Client: The target is an ERCC4 domain-containing protein from Bacillales.

Target sequence: MIHYHYADKEIEEILKTMKIVIDTRENVNGHILDYLHQKGVQVKNQKVDHGDYGCMIPKNDELGIPRDIYLNSFVERKAHIDEITGNLQKDTRQAFENELIRSQNSRFVLLVEDKDGYSKMINGKYRSRYNPLALLGTLNTFKARYGFEIVYLDNKFSGNWIYHHFYYQMKNYLKRGGF

Starting binder: SEDLSDEEIEEYSEIQLEKNREYFKEEIADDFPLSEEEFMNVLREVLASWDRPFLVQFLLAGMQ

This is the structural model for those sequences.
């Protein structure tokens, strides 16, 4: 394996080529696309195995990038807490767990666009009849087994959060010279 | 704001745990990776992890 050592200025130039990978099935994400456009960040639409968002650096001989680099890091977007409780229903829970199983060897985040989502979960303020304590127990069990994290935030921050989440992972990856 | 005695906390916690045991048996157990008792231990750990004001607020909401 060839290791490349990039100066900080070289890393800055390489990071300008970074693209956010968006799964072809992702919908209703105009607020994220608007942020990325305003930031000058390019996107790549691509089918992904798990999650909705990823990150890559394209091959660039001038910048010393010999092939496309993809982070082993993904973000799944849930528009509100009701999507989580819906995924955990009897008829969909196995499919949701199968996705979590596929994600467990990656850095995986469930981004829940509901700033009060944790409070809603605790207080049962969602559409499902899933008992709140059981819901929390179920999610804690899956988090421990499959190693993902859940982030709750207002959707006006989703683009910014996703970008910086991937940007610093890629920056650190380039600093270590890993391909 | 509202409070609960230590005895009420124990009583209301047991009501919640038994309610959730029944929910687990009916809605979760068939395809879940933990046994019923393992799951119930997770729920006991969650309750035990909360500070008193948070636990009281949760238990009072659940008794309505």
């Amino acid at each position: 394996m060839i290791h490349y050592h990039y100066a900080d200025k070289e890393i800055e130039e390489i990071l300008k080529t970074m693209k956010i990978v968006i799964d072809t099935r992702e919908n209703v994400n105009g607020h994220i696309l608007d942020y990325l456009h305003q930031k000058g960040v390019q996107v790549k639409n691509q089918k992904v195995d798990h999650g909705d968002y990823g990150c890559m650096i394209p091959k660039n001989d001038e910048l010393g990038i010999p092939r496309d680099i993809y982070l082993n890091s993904f973000v799944e977007r849930k528009a509100h807490i009701d999507e989580i409780t819906g995924n955990l229903q009897k008829d969909t829970r196995q499919a949701f767990e199968n996705e979590l199983i596929r994600s467990q060897n990656s850095r995986f985040v469930l981004l829940v666009e509901d700033k009060d989502g944790y409070s809603k979960m605790i207080n049962g303020k969602y559409r499902s009849r899933y008992n709140p304590l059981a819901l929390l127990g179920t999610l804690n069990t899956f988090k421990a087994r499959y190693g993902f994290e859940i982030v709750y935030l207002d959707n006006k921050f989703s683009g910014n959060w996703i970008y910086h989440h991937f940007y610093y992972q890629m920056k650190n990856y380039l600093k270590r010279g890993g391909f | 704001s509202e409070d609960l005695s230590d005895e009420e906390i124990e009583e209301y916690s047991e009501i919640q745990l038994e309610k959730n045991r029944e929910y687990f048996k009916e809605e979760i157990a068939d395809d879940f990776p933990l046994s019923e008792e393992e799951f119930m231990n997770v729920l006991r750990e969650v309750l035990a992890s909360w500070d008193r004001p948070f636990l009281v607020q949760f238990l009072l909401a659940g008794m309505q």

All structures and outcomes discussed here are computed predictions, plausible but unconfirmed by measurement.

Is the binder's Pro33→Asp variant a weaker or stronger partner for the target?

Consultant: Much weaker, the predictions suggest. Pro33, in a binder loop, rests against the target's Phe142 and Arg145, and with aspartate no reliable complex emerges. Proline probably supplies both a nonpolar surface and a rigid turn.

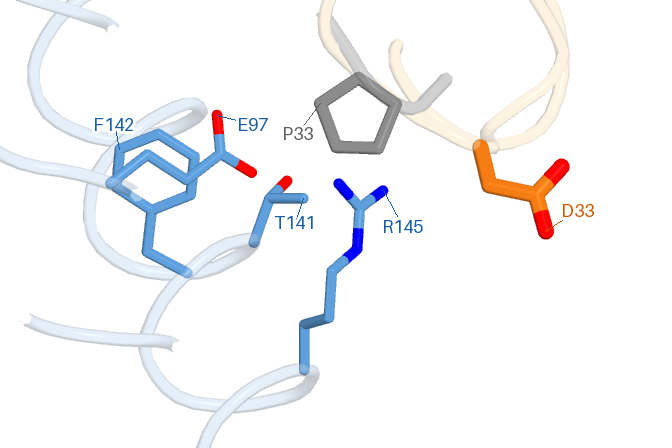
Pro33→Asp, with the old side chain gray, the new one orange, and target residues, including Phe142 and Arg145, blue. Dashes in these pictures mark polar contacts in a single prediction; the text follows the consensus of the predictions, so the two can differ.

Client: What is the expected outcome of Leu17→Arg?

Consultant: Binding is predicted to be greatly impaired. Leu17, in the first helix, only grazes target Leu133, yet the variant has no convincing placement. So light a contact hardly explains the loss, though charge may be unwelcome there.

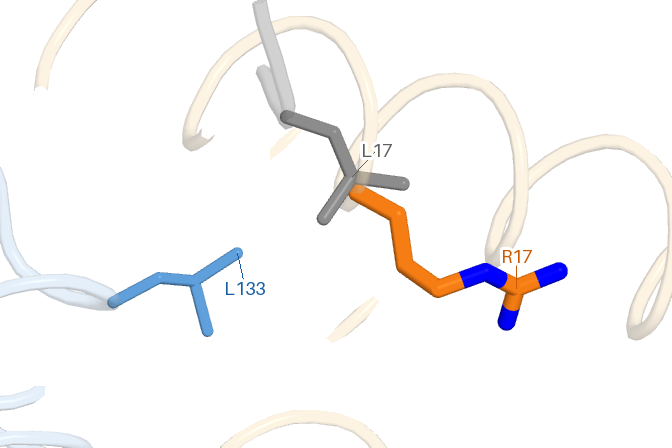
Leu17→Arg beside target Leu133.

Client: How would Phe32→Arg change engagement with the target?

Consultant: It sharply weakens predicted engagement. This loop phenylalanine lies against target Thr138, Thr141 and Phe142, while arginine yields no dependable binding mode. A flexible, charged chain presumably cannot replace the ring's packing.

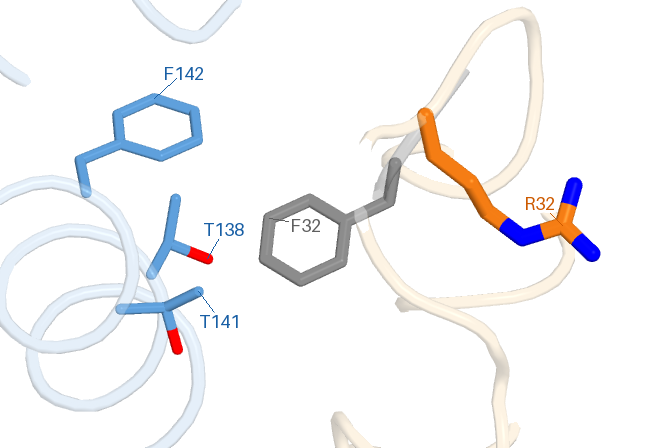
Phe32→Arg with target Thr138, Thr141 and Phe142.

Client: Is the interaction likely to be reinforced by Phe39→Tyr?

Consultant: No, it is predicted to be severely undermined. Phe39, in the second helix, meets target Ala134 and Gly137, and tyrosine leaves the docking uncertain. Those small residues let a ring approach closely, perhaps leaving no room for a hydroxyl.

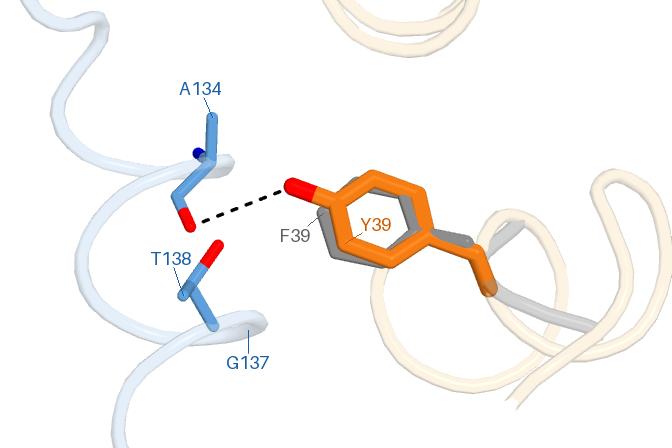
Phe39→Tyr with target Ala134, Gly137 and Thr138.

Client: Tell me whether Trp50→Met with Phe54→Thr affects binding.

Consultant: It seems to: predicted binding improves, and both mutations enter the working design. Loop residue Trp50 packs against target Ile122 and Leu136, which methionine only brushes. In the third helix, threonine gives up Phe54's contact with Ile122. Meanwhile, binder Gln57 gains a hydrogen bond to target Asn123. Shedding bulk may let that helix settle differently, but neither mutation can be credited alone.

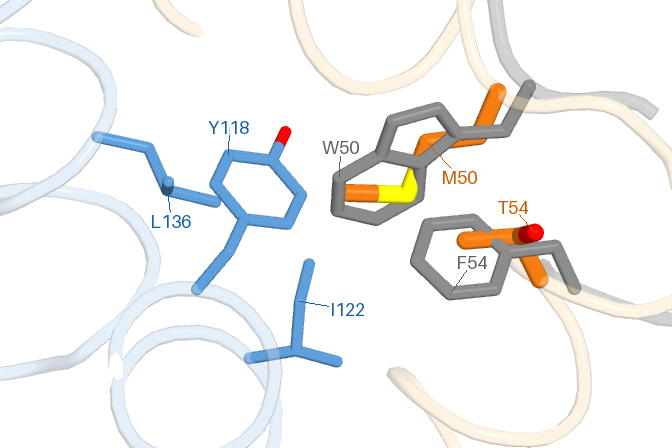
Trp50→Met and Phe54→Thr with target Tyr118, Ile122 and Leu136.

Client: Does Leu47→Met make a weaker or stronger partner?

Consultant: A far weaker one, by prediction. Leu47, in the second helix, is among several binder residues surrounding target Leu133. Methionine gives no trustworthy complex, suggesting that leucine's branched shape matters as well as its hydrophobicity.

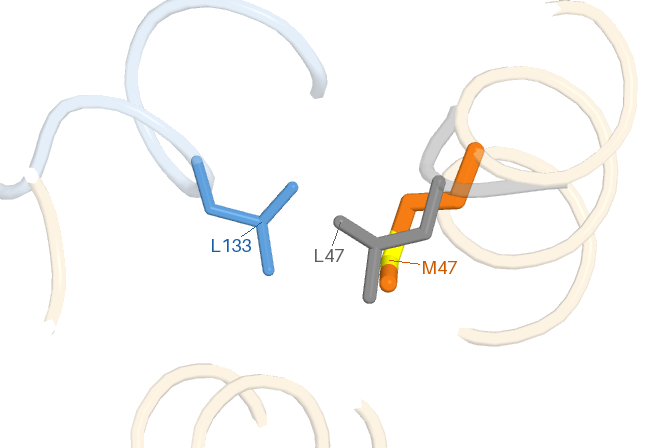
Leu47→Met beside target Leu133.

Client: What should I expect from Asp31→His with Phe32→Tyr?

Consultant: Expect binding far below the working design's, with no well-defined docking. Histidine removes the negative charge behind the loop's salt bridge to target Arg93, and tyrosine adds a hydroxyl to the ring that meets target Thr138, Thr141 and Phe142. Either or both could be responsible.

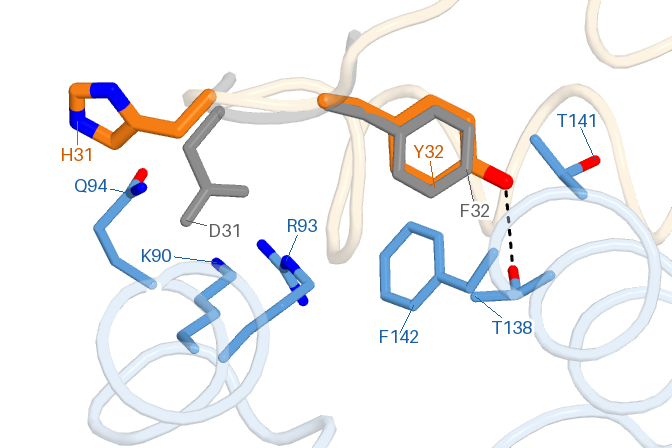
Asp31→His and Phe32→Tyr with target Arg93, Thr138, Thr141 and Phe142.

Client: How would Asn20→Tyr with Phe39→Met change engagement?

Consultant: Modelled engagement weakens drastically, and the binder's position becomes unclear. Asn20, in the first helix, touches target Leu133 and hydrogen-bonds to the backbone of target Ala134, a residue that binder Phe39 also contacts. Tyrosine may crowd this spot and methionine may cover it poorly, but their effects cannot be separated.

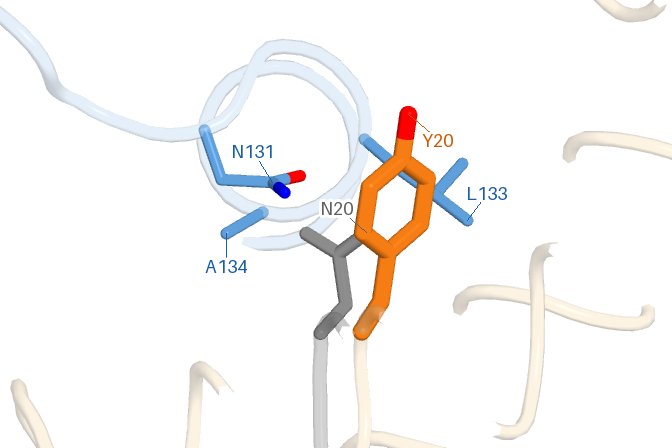
Asn20→Tyr with target Asn131, Leu133 and Ala134.

Client: Is Asn20→Ala likely to reinforce the interaction?

Consultant: Yes, that is the prediction, and the working design takes it on. Alanine loses the hydrogen bond but still touches target Leu133, and binder Leu17 now packs there too. A small, helix-favoring residue plausibly allows a closer fit that outweighs the lost bond.

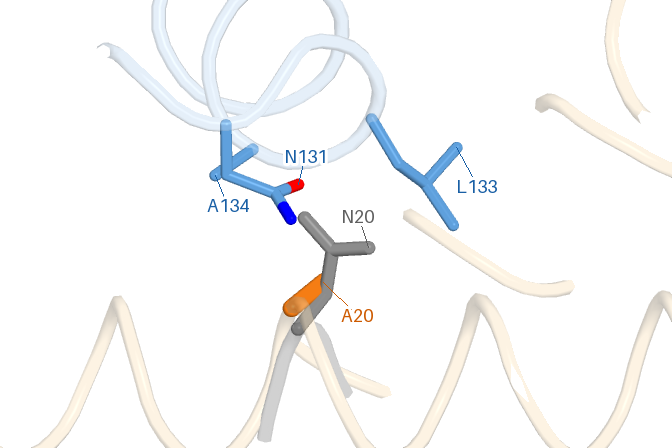
Asn20→Ala with target Asn131, Leu133 and Ala134.

Client: Does Val46→Ile with Gln57→Ser affect binding?

Consultant: It isn't predicted to, so neither is kept. Val46, in the second helix, contacts target Leu133 and Leu136, whereas isoleucine retains only Leu136. The shorter serine skims target Asn123 without glutamine's hydrogen bond. That bond may be dispensable, unless isoleucine compensates.

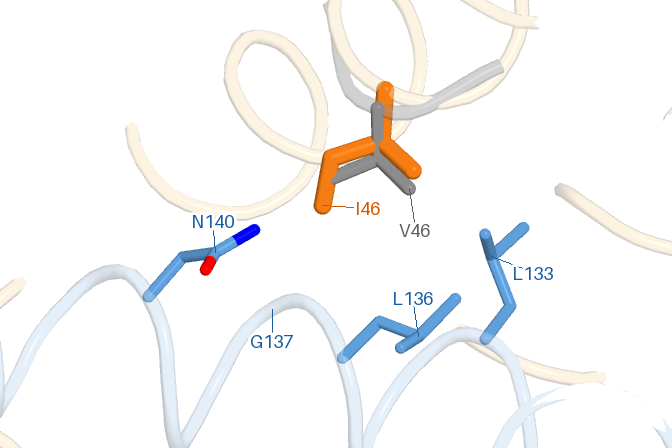
Val46→Ile with target Leu133, Leu136, Gly137 and Asn140.

Client: Is the Tyr23→Glu variant a weaker or stronger partner?

Consultant: Much weaker, as computed. From the first helix, Tyr23 spans target Tyr130, Asn131 and Ala134. Glutamate keeps only Asn131, and binder Asp31 also loses its salt bridge to target Arg93. The broad ring may help position the neighboring interface.

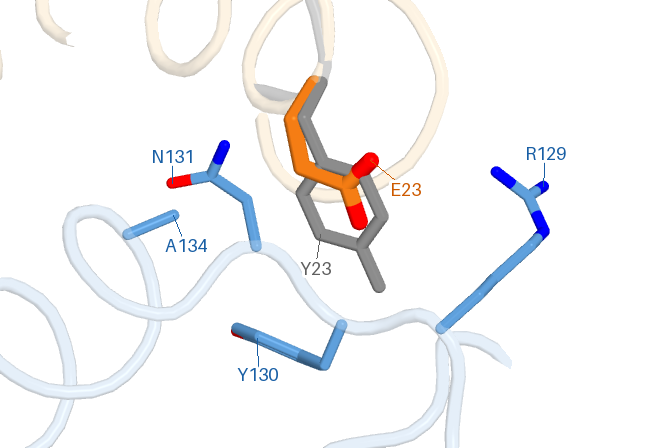
Tyr23→Glu with target Tyr130, Asn131 and Ala134.

Client: How is Val46→Tyr expected to compare with the working design?

Consultant: Predicted binding is impaired. Tyrosine keeps target Leu136 and gains a hydrogen bond to target Tyr118, but loses valine's contact with Leu133. The new bond apparently does not repay the cost of fitting a large ring here.

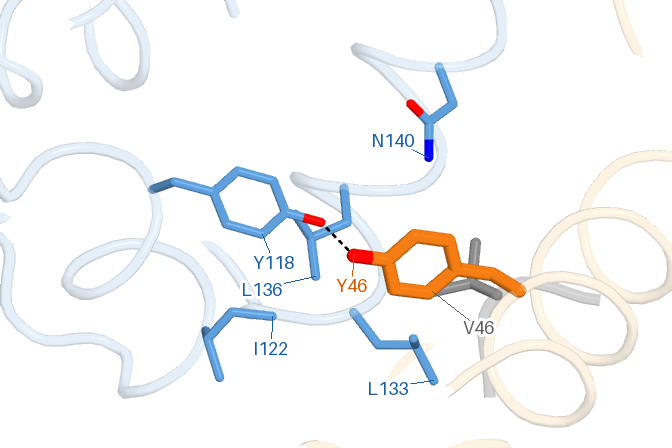
Val46→Tyr with target Tyr118, Leu133 and Leu136.

Client: How would Glu27→Tyr with Phe32→Tyr alter engagement?

Consultant: The pair weakens modelled engagement. In the first helix, Glu27 has a backbone hydrogen bond with target Arg93, while Tyr27 merely grazes target Lys90. Tyr32 keeps target Phe142 but trades both threonines for Arg93. Binder Asp30 gains a backbone hydrogen bond with that arginine, which loses its contacts with binder Ile28 and Asp31, and binder Phe39 leaves target Gly137. The loop seems to rearrange unfavorably, though neither mutation is isolated.

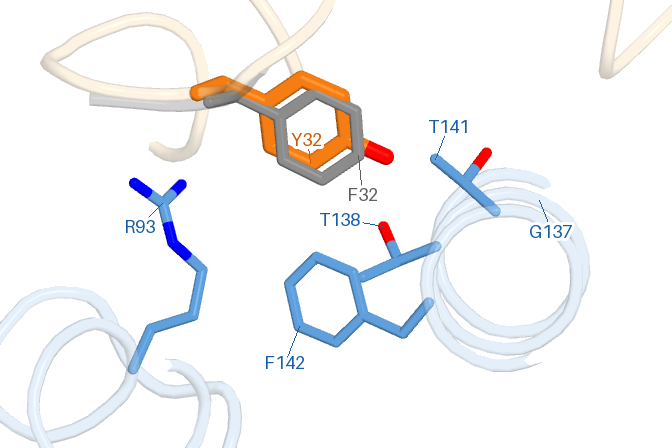
Phe32→Tyr with target Arg93, Thr138, Thr141 and Phe142.

Client: Would Ala20→Leu reinforce the interaction?

Consultant: No, it is expected to undermine it badly. Alanine fits against target Leu133, but leucine produces no credible bound arrangement. Since both are nonpolar, size is the likely problem.

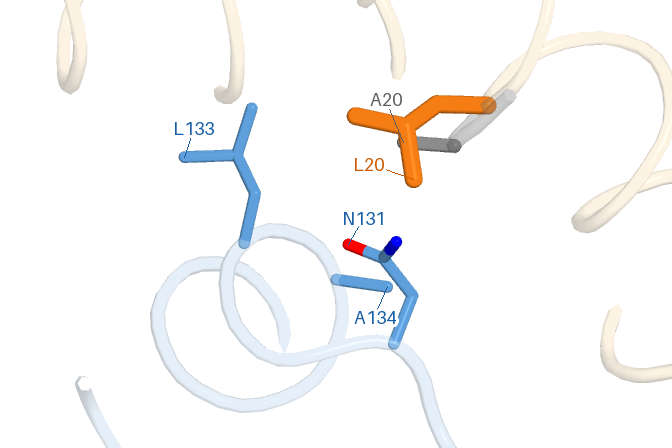
Ala20→Leu with target Asn131, Leu133 and Ala134.

Client: Tell me whether Phe32→Leu affects binding.

Consultant: It seems to: computed binding weakens greatly. Leucine reaches target Phe142 but neither threonine. Although binder Asp31 gains packing with target Arg93, binder Pro33 and Phe39 lose target Arg145 and Gly137, respectively. Hydrophobicity apparently isn't enough without the ring's breadth.

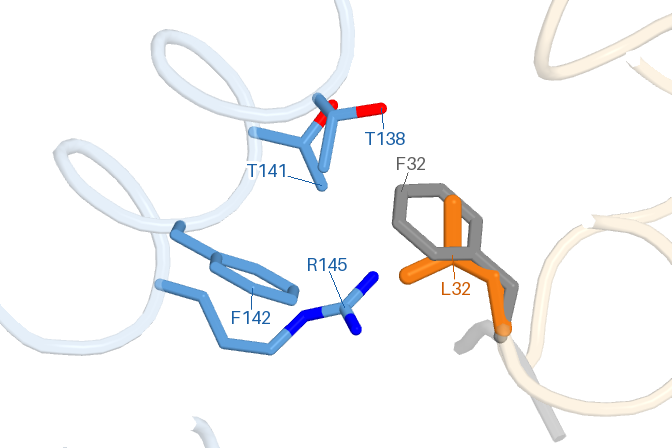
Phe32→Leu with target Thr138, Thr141, Phe142 and Arg145.

Client: What outcome is expected for Ile28→Leu?

Consultant: Predicted binding is comparable, so the working design stays. Ile28, in the first helix, touches target Arg93 and Tyr130 and has a backbone hydrogen bond with Arg93. Leucine retains only the Arg93 packing, suggesting the other contacts are not essential.

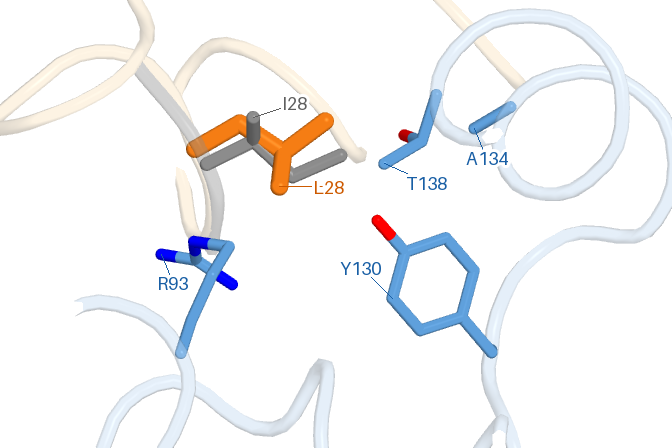
Ile28→Leu with target Arg93 and Tyr130.

Client: How would Ile28→Met change engagement?

Consultant: It strengthens predicted engagement and joins the working design. Methionine also retains only the packing with target Arg93, but binder Pro33 now reaches target Glu97. The unbranched chain may help the adjoining loop seat, since its own contacts don't explain its advantage over leucine.

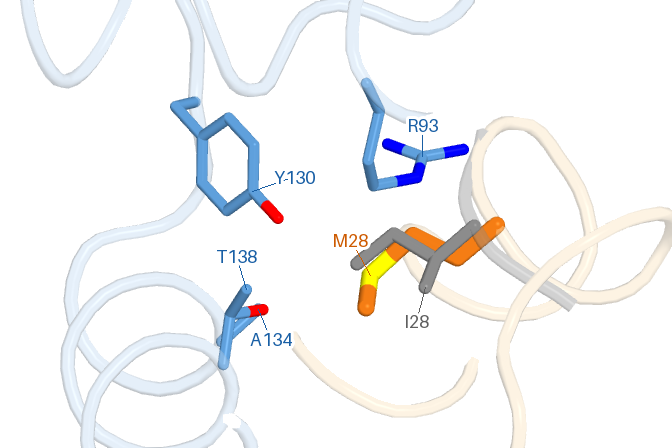
Ile28→Met with target Arg93 and Tyr130.

Client: Is the interaction likely to be reinforced by Ala20→Met?

Consultant: No, modelled binding suffers heavily. Where alanine sits against target Leu133, methionine leaves the binder without a reliable placement. Even a flexible chain seems too large here.

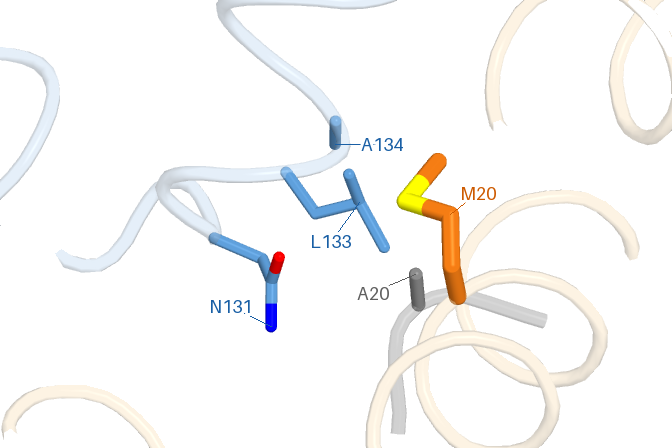
Ala20→Met with target Asn131, Leu133 and Ala134.

Client: Which design ranks best overall?

Consultant: The one carrying Asn20→Ala, Ile28→Met, Trp50→Met and Phe54→Thr. It is predicted to bind far better than the start, with a confidently modelled interface.

Its sequence: SEDLSDEEIEEYSEIQLEKAREYFKEEMADDFPLSEEEFMNVLREVLASMDRPTLVQFLLAGMQ

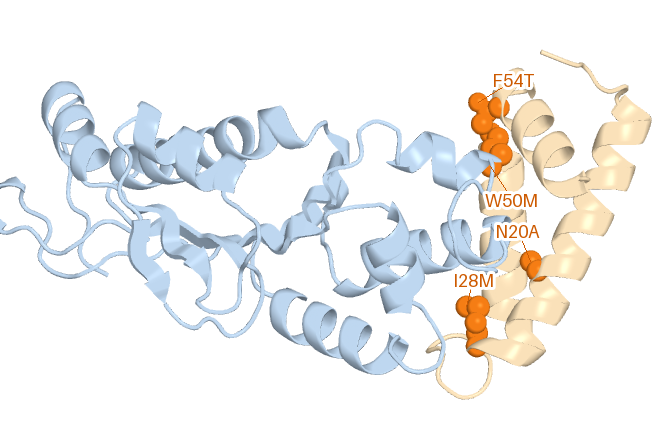
The final complex, with the target pale blue, the binder pale orange and the mutated side chains as orange spheres.

Client: What does this target want from a binder?

Consultant: The predictions favor nonpolar packing around target Leu133, supplied by binder Leu17, Ala20, Leu43, Val46, Leu47 and Phe58. Position 20 does best small, and 46 with a compact, branched chain. They also favor three binder rings: Tyr23 against target Tyr130, Phe32 across target Thr138, Thr141 and Phe142, and Phe39 over target Ala134 and Gly137. Around the binder's loop, they prefer Met28 and Pro33, with Asp31 pairing with target Arg93. The lighter Met50 and Thr54 together outperform two aromatics.

They disfavor charged replacements at binder positions 17, 23, 32 and 33, bulk at 20, leucine at 32, tyrosine at 39 or 46, and methionine at 47. Overall, a close fit appears to matter more than an extra hydrogen bond.